# Refining an antibody against a bacterial nucleotidyltransferase

The antibody Fv covers a patch of helices and connecting loops on a bacterial nucleotidyltransferase, where charged, polar and hydrophobic side chains mingle. All structures and outcomes here come from computation rather than measurement.

Target sequence: MERLKQRLEMAKKALATLQELGTESDSKVHRDATIQRFEYSFEAIWKAAKQYLNDIEGLDMGSPKAVIRACFQVGVLNQAQTQLALSMTDDRNLTTHIYNEPLAEAIYAKIKDYQTLLSDWLNVLETNTLNLLDDNN

Starting antibody: VH: QVQLVQSGAEVKKPGSSVKVSCKASGYKFRKHNIEWVRQAPGQGLEWMGIIRFRHNRYDYNQRFKGRVTITADESTSTAYMELSSLRSEDTAVYYCARHIAPQFFFISLWGQGTLVTVSS VL: DIVMTQTPLSLSVTPGQPASISCRSSQSLEDDDADEVIHWYLQKPGQSPQLLIYEVSNRYSGVPDRFSGSGSGTDFTLKISRVEAEDVGVYYCMQGFLVPTTFGQGTKLEIK

Numbering is sequential along each chain. At the start, the heavy-chain loops mainly meet target Glu57 and Phe72 through Gly75, while light-chain CDR-L3 reaches target Lys65, Phe72, Gln79, Gln83 and Leu86. Each candidate is compared with the parent sequence, the best design so far.

## 1. Heavy-chain N33A, light-chain D31Y

Problem: Should N33A/D31Y go into affinity maturation?

Solution: No, predicted binding is far worse. In the parent, heavy-chain Asn33 hydrogen-bonds to the side chain and backbone of target Gln73, and light-chain Asp31 grazes target Lys65. Alanine's methyl group cannot form such bonds, but the candidate has no reliable model, and neither swap is isolated.

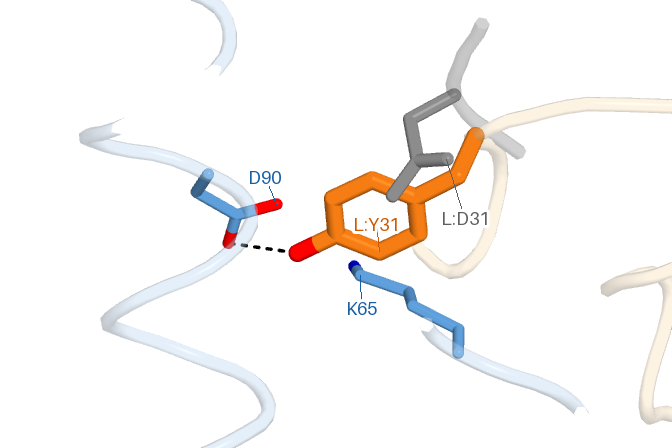
Light-chain D31Y is shown with the old side chain gray, the new one orange, and target Lys65 and Asp90 blue. In every panel, a dashed line is a polar contact in that particular model; some don't hold up in repeat predictions, and the text doesn't count them.

## 2. Heavy-chain R54Y, light-chain F97D

Problem: What happens to affinity with R54Y/F97D?

Solution: Predicted affinity falls sharply. The swaps replace heavy-chain Arg54, salt-bridged to target Glu57, and light-chain Phe97, which rests against target Lys65. Losing the charge pair, the aromatic contact or both may be responsible, though the new binding geometry is uncertain.

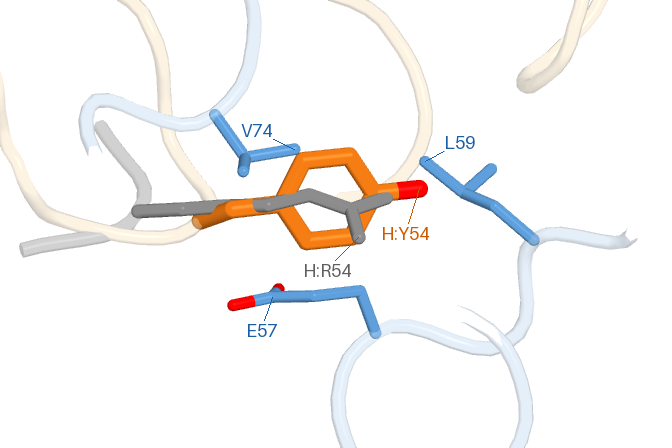
Heavy-chain R54Y appears with target Glu57, Leu59 and Val74.

## 3. Heavy-chain I50T

Problem: Does I50T cost anything in binding?

Solution: Yes, computed binding weakens. Ile50 in CDR-H2 lies against target Phe72, and the smaller, polar threonine probably suits that ring less well. The candidate cannot be placed with confidence.

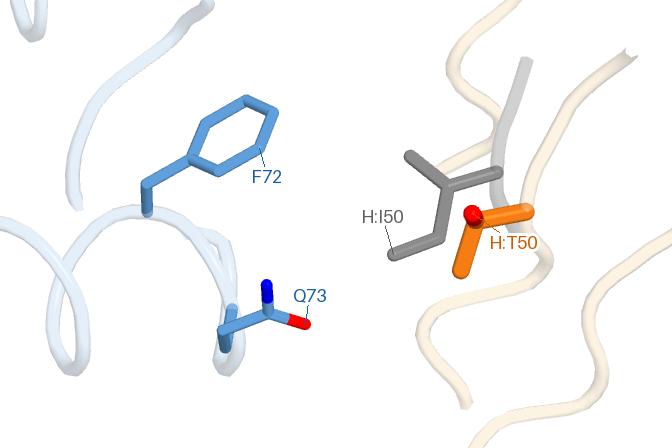
Heavy-chain I50T appears with target Phe72 and Gln73.

## 4. Light-chain G96L

Problem: Is binding preserved, improved or reduced after G96L?

Solution: Modelled binding is preserved, and the parent stays. Both residues at this CDR-L3 position only brush target Arg69. Light-chain Asp33 gains a hydrogen bond to target Ser63 while heavy-chain Ile50 loses its packing against target Phe72, perhaps an even trade.

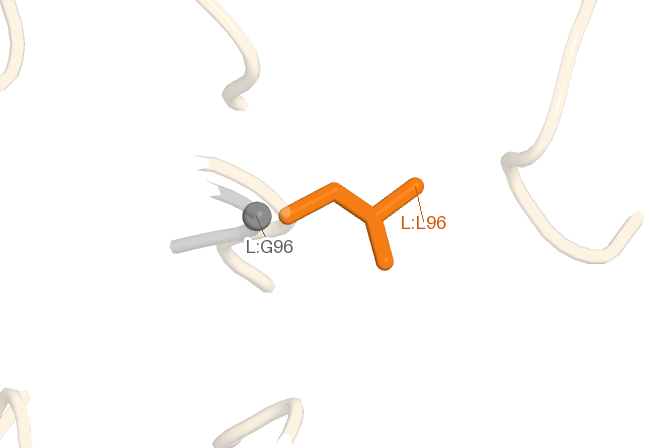
Light-chain G96L appears with no target residue close enough to draw.

## 5. Heavy-chain N33T/R54K/A101S, light-chain F97H

Problem: Is the N33T/R54K/A101S/F97H candidate a better binder than the parent sequence?

Solution: Yes, it is predicted to bind better, and all four swaps carry forward. Heavy-chain Thr33 gives up asparagine's hydrogen bonds to target Gln73, but heavy-chain Arg52 now bonds to that residue's backbone, shedding some packing. Heavy-chain Lys54 keeps the salt bridge to target Glu57, and Ser101, like alanine, makes no lasting contact.

Light-chain position 97 exchanges packing against target Lys65 for a backbone hydrogen bond to target Arg69, and heavy-chain Gln103 bonds to the backbone of target Asp60. These new bonds may outweigh the losses, but no single swap can take the credit.

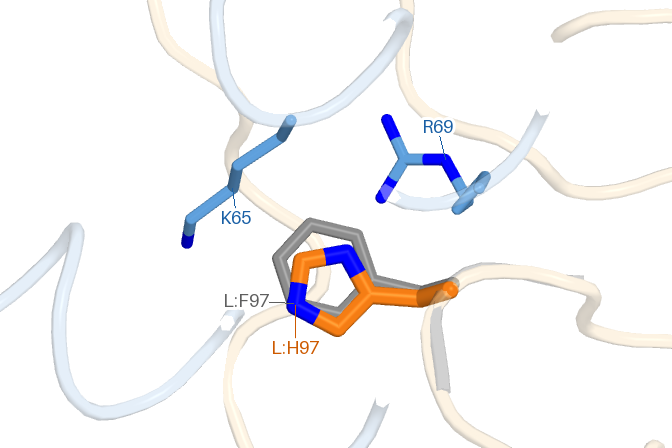
Light-chain F97H appears with target Lys65 and Arg69.

## 6. Light-chain V99P

Problem: Would dropping V99P mean missing a better binder?

Solution: Yes, computed binding improves, so it joins the parent sequence. Proline keeps valine's contacts with target Phe72, Gln79 and Gln83 and adds Thr82. Its CDR-L3 neighbors Leu98 and Pro100 settle against target Gln83 and Gln79, suggesting that the rigid ring favors a well-fitting loop shape. Heavy-chain Lys54 also gains a bond to the backbone of target Ile56, although heavy-chain Ile50 loses its packing.

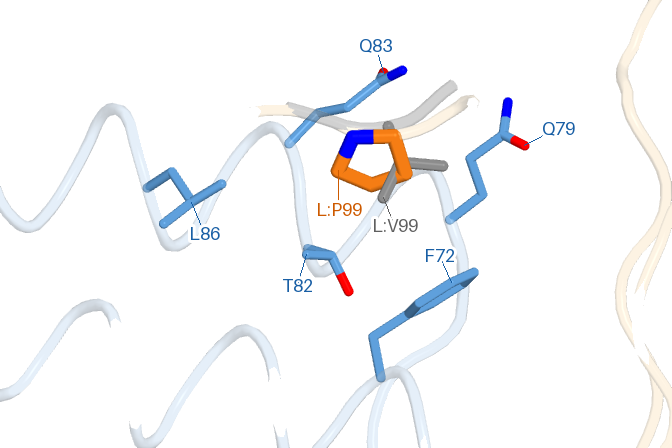
Light-chain V99P appears with target Phe72, Gln79, Thr82 and Gln83.

## 7. Heavy-chain H55Y, light-chain P100Y

Problem: Does H55Y/P100Y belong in the maturation round?

Solution: No, it is expected to undermine binding. Heavy-chain His55 only skims the target, whereas Tyr55 hydrogen-bonds to target Tyr52 and Glu57 and adds packing. Light-chain Tyr100 keeps proline's contact with target Gln79 and bonds to Gln83. However, heavy-chain Arg52 loses its bond to target Gln73, and light-chain Pro99 shifts its bond from target Gln83 to Gln79. The bulky rings may disturb more than they add.

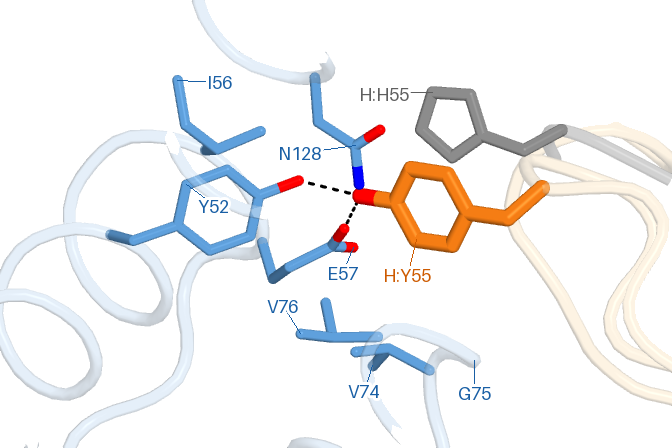
Heavy-chain H55Y appears with target Tyr52, Glu57, Val74, Gly75 and Asn128.

## 8. Heavy-chain K28S/R52N

Problem: How does affinity respond to K28S/R52N?

Solution: Modelled affinity falls. Arg52 in CDR-H2 hydrogen-bonds to the backbone of target Phe72 and Gln73 and lies along Val74 and Gly75. The shorter asparagine engages only target Val74. Lost reach is a plausible cause, though the CDR-H1 swap, with no stable contact before or after, may contribute.

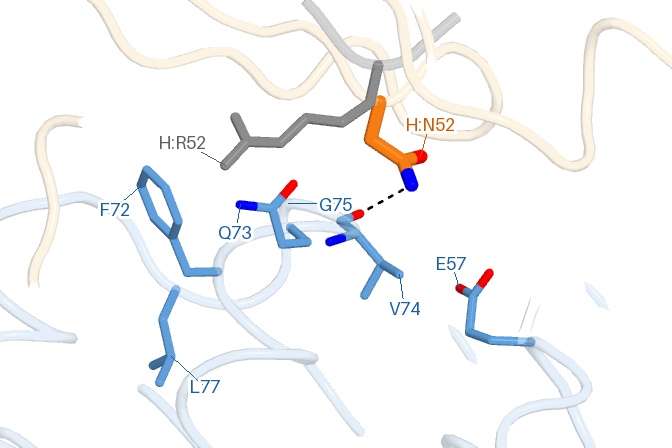
Heavy-chain R52N appears with target Phe72 through Gly75.

## 9. Heavy-chain H32R

Problem: Is there a binding cost to H32R?

Solution: No, predicted binding holds, and the parent is retained. Neither side chain at this CDR-H1 position steadily engages the target, which probably explains the tolerance.

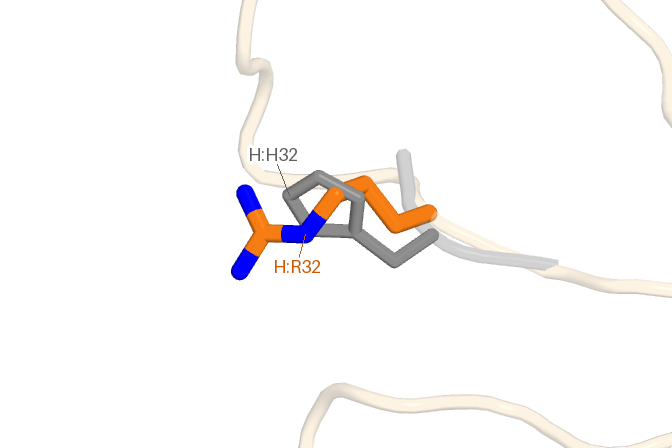
Heavy-chain H32R appears with no target residue in drawing range.

## 10. Heavy-chain I107L, light-chain T101P

Problem: Does I107L/T101P preserve, improve or reduce binding?

Solution: It improves computed binding, and both swaps enter the parent sequence. Neither the CDR-H3 position nor the CDR-L3 position holds a steady target contact before or after, so contacts do not explain the gain.

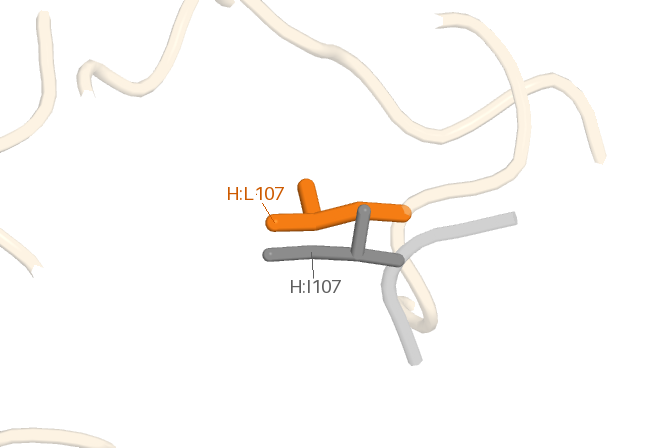
Heavy-chain I107L appears with no target residue near enough to show.

## 11. Heavy-chain R52N/H55S/P102Q/F105H

Problem: Does R52N/H55S/P102Q/F105H make a better binder than the parent sequence?

Solution: No, it is modelled as a poorer one, and the antibody shifts on the target. In CDR-H3, Phe105 nestles among target Leu59, Met61, Ala70 and Gln73, whereas the more polar histidine only grazes Gln73. Heavy-chain Asn52 again lacks arginine's bonds to target Phe72 and Gln73. These losses may outweigh heavy-chain position 55 moving from packing to a backbone bond with target Asn128. Heavy-chain position 102 stays peripheral.

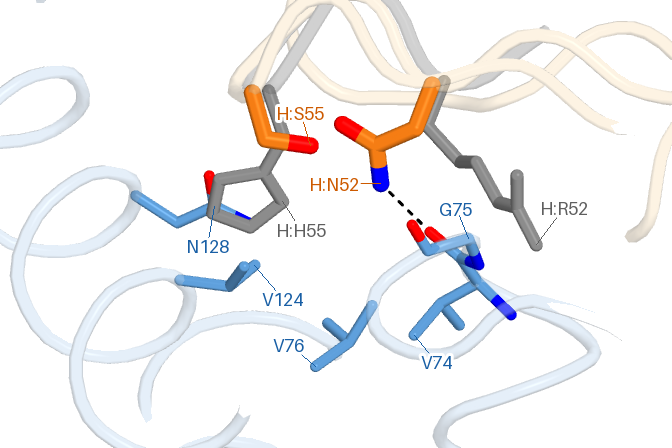
Heavy-chain R52N/H55S appears with target Val74, Gly75 and Asn128, the old binder overlaid on the new pose.

## 12. Heavy-chain H99F

Problem: Would leaving H99F off the panel overlook a better binder?

Solution: No, predicted binding declines. Histidine and phenylalanine at this CDR-H3 position both make only glancing contact with target Gln73, leaving the decline unexplained.

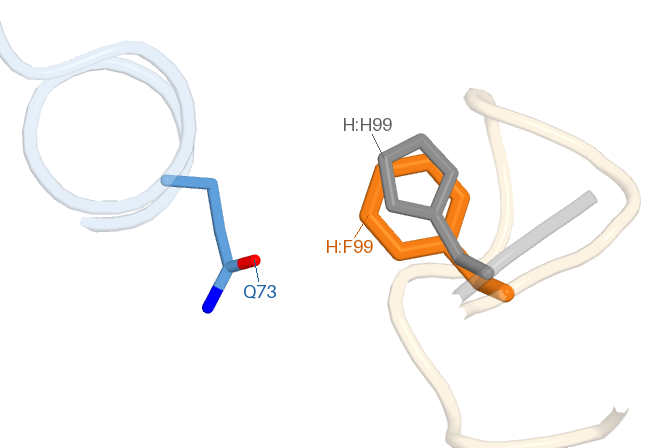
Heavy-chain H99F appears with target Gln73.

## 13. Heavy-chain R30K/T33L/K54D, light-chain G96L

Problem: Should R30K/T33L/K54D/G96L advance to maturation?

Solution: No, expected binding is much weaker. Heavy-chain Asp54 loses lysine's bonds to target Ile56 and Glu57, and its negative charge may repel the glutamate. Heavy-chain Arg52 pairs with that glutamate instead, abandoning the backbone of target Phe72 and Gln73. Both new leucines press against target Gln73 and heavy-chain Lys30 brushes target Asp135, apparently without compensating.

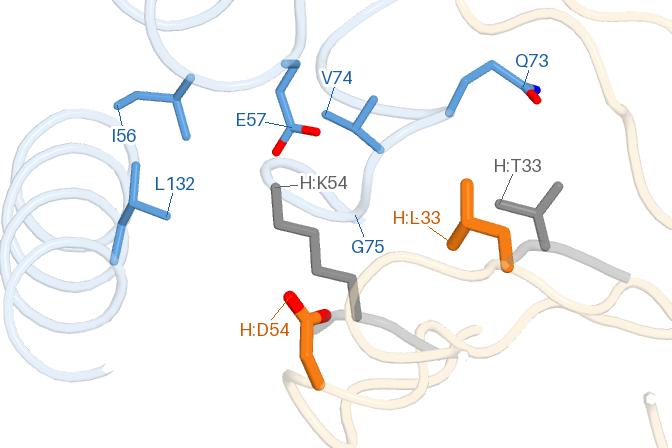
Heavy-chain T33L/K54D appears with target Ile56, Glu57, Gln73 and Val74.

## 14. Heavy-chain R52G/P102A, light-chain D32Y/D33I

Problem: What does R52G/P102A/D32Y/D33I do to affinity?

Solution: Computed affinity drops steeply. Heavy-chain Gly52, lacking a side chain, keeps none of arginine's contacts, and light-chain Tyr32 loses aspartate's hydrogen bond to target Asn93. Both losses may matter. Light-chain Ile33 sits more snugly against target Ser63, while heavy-chain position 102 remains marginal.

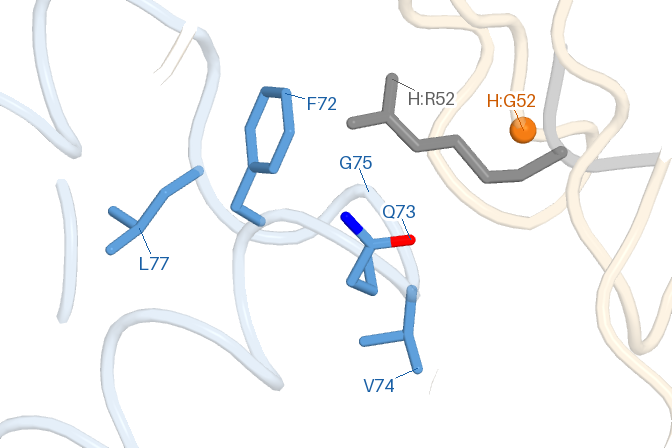
Heavy-chain R52G appears with target Phe72 through Gly75.

## 15. Heavy-chain H55F/R57L/P102R/Q103R

Problem: Does H55F/R57L/P102R/Q103R cost any binding?

Solution: Yes, the predicted loss is large. Heavy-chain Leu57 and Arg103 lose their predecessors' hydrogen bonds to the backbone of target Gly75 and Asp60, respectively. Heavy-chain Arg102 gains one to target Gly58, and heavy-chain position 55 moves its packing from target Asn128 to Leu132. The broken bonds are plausible causes, but the swaps cannot be separated.

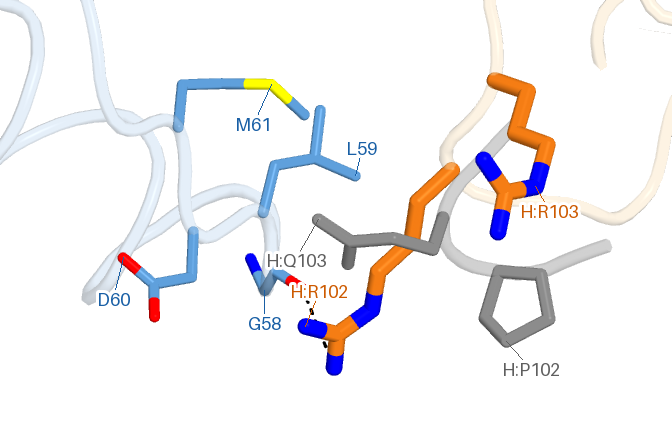
Heavy-chain P102R/Q103R appears with target Gly58 through Met61, the old binder overlaid on the new pose.

## 16. Light-chain G96L

Problem: On the current parent sequence, is binding preserved, improved or reduced by G96L?

Solution: Modelled binding is reduced. Leucine skims target Arg69, as glycine does, and also Gln73, while heavy-chain His55 gains a bond to target Asn128. These contacts do not account for the loss. The same swap is neutral in candidate 4, so its effect seems to depend on the surrounding sequence.

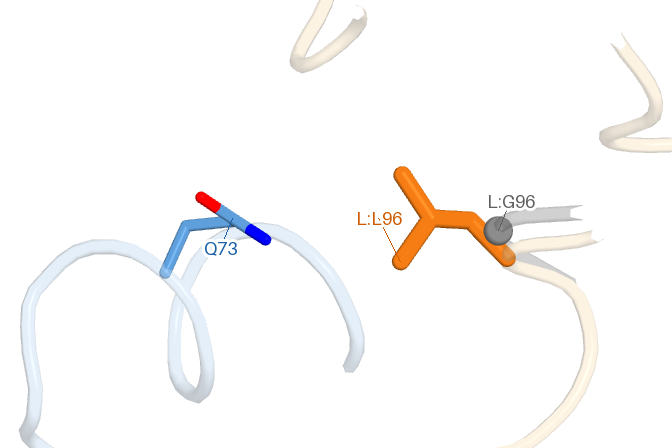
Light-chain G96L appears with target Gln73.

## The resulting antibody

The best design is candidate 10, carrying heavy-chain N33T/R54K/A101S/I107L and light-chain F97H/V99P/T101P. It is predicted to bind far better than the start, with moderate confidence in the modelled interface.

Final sequence: VH: QVQLVQSGAEVKKPGSSVKVSCKASGYKFRKHTIEWVRQAPGQGLEWMGIIRFKHNRYDYNQRFKGRVTITADESTSTAYMELSSLRSEDTAVYYCARHISPQFFFLSLWGQGTLVTVSS VL: DIVMTQTPLSLSVTPGQPASISCRSSQSLEDDDADEVIHWYLQKPGQSPQLLIYEVSNRYSGVPDRFSGSGSGTDFTLKISRVEAEDVGVYYCMQGHLPPPTFGQGTKLEIK

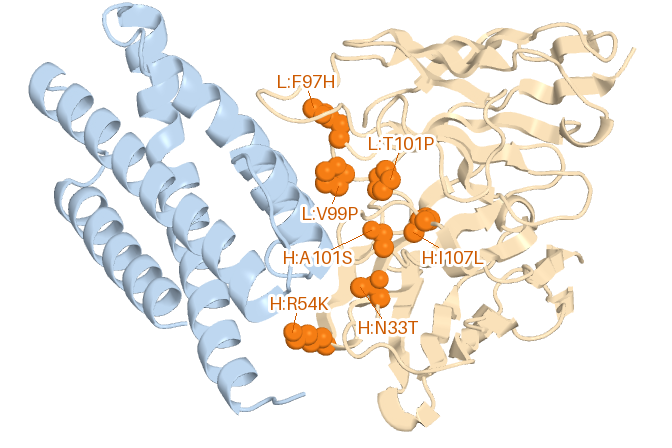
The final complex shows the target pale blue, the binder pale orange, and side chains that differ from the start as orange spheres.

## What does this target want from a binder?

The predictions favor long hydrogen-bond donors that reach the target's backbone: heavy-chain Arg52 and Arg57 along target Phe72 through Gly75, and heavy-chain Gln103 at target Asp60. They also favor a positive charge at heavy-chain position 54 facing target Glu57, and a hydrophobic ring at heavy-chain position 105 beside target Leu59, Met61 and Ala70. These preferences are inferred from combined swaps. The clearest individual gain is light-chain Pro99, set against target Phe72, Gln79 and Thr82.

The predictions disfavor candidates that shorten heavy-chain Arg52 or remove the positive charge at heavy-chain position 54. Heavy-chain I50T and H99F each fare worse alone, and light-chain G96L is neutral at best. Added bulk appears to be a poor trade when it displaces existing hydrogen bonds.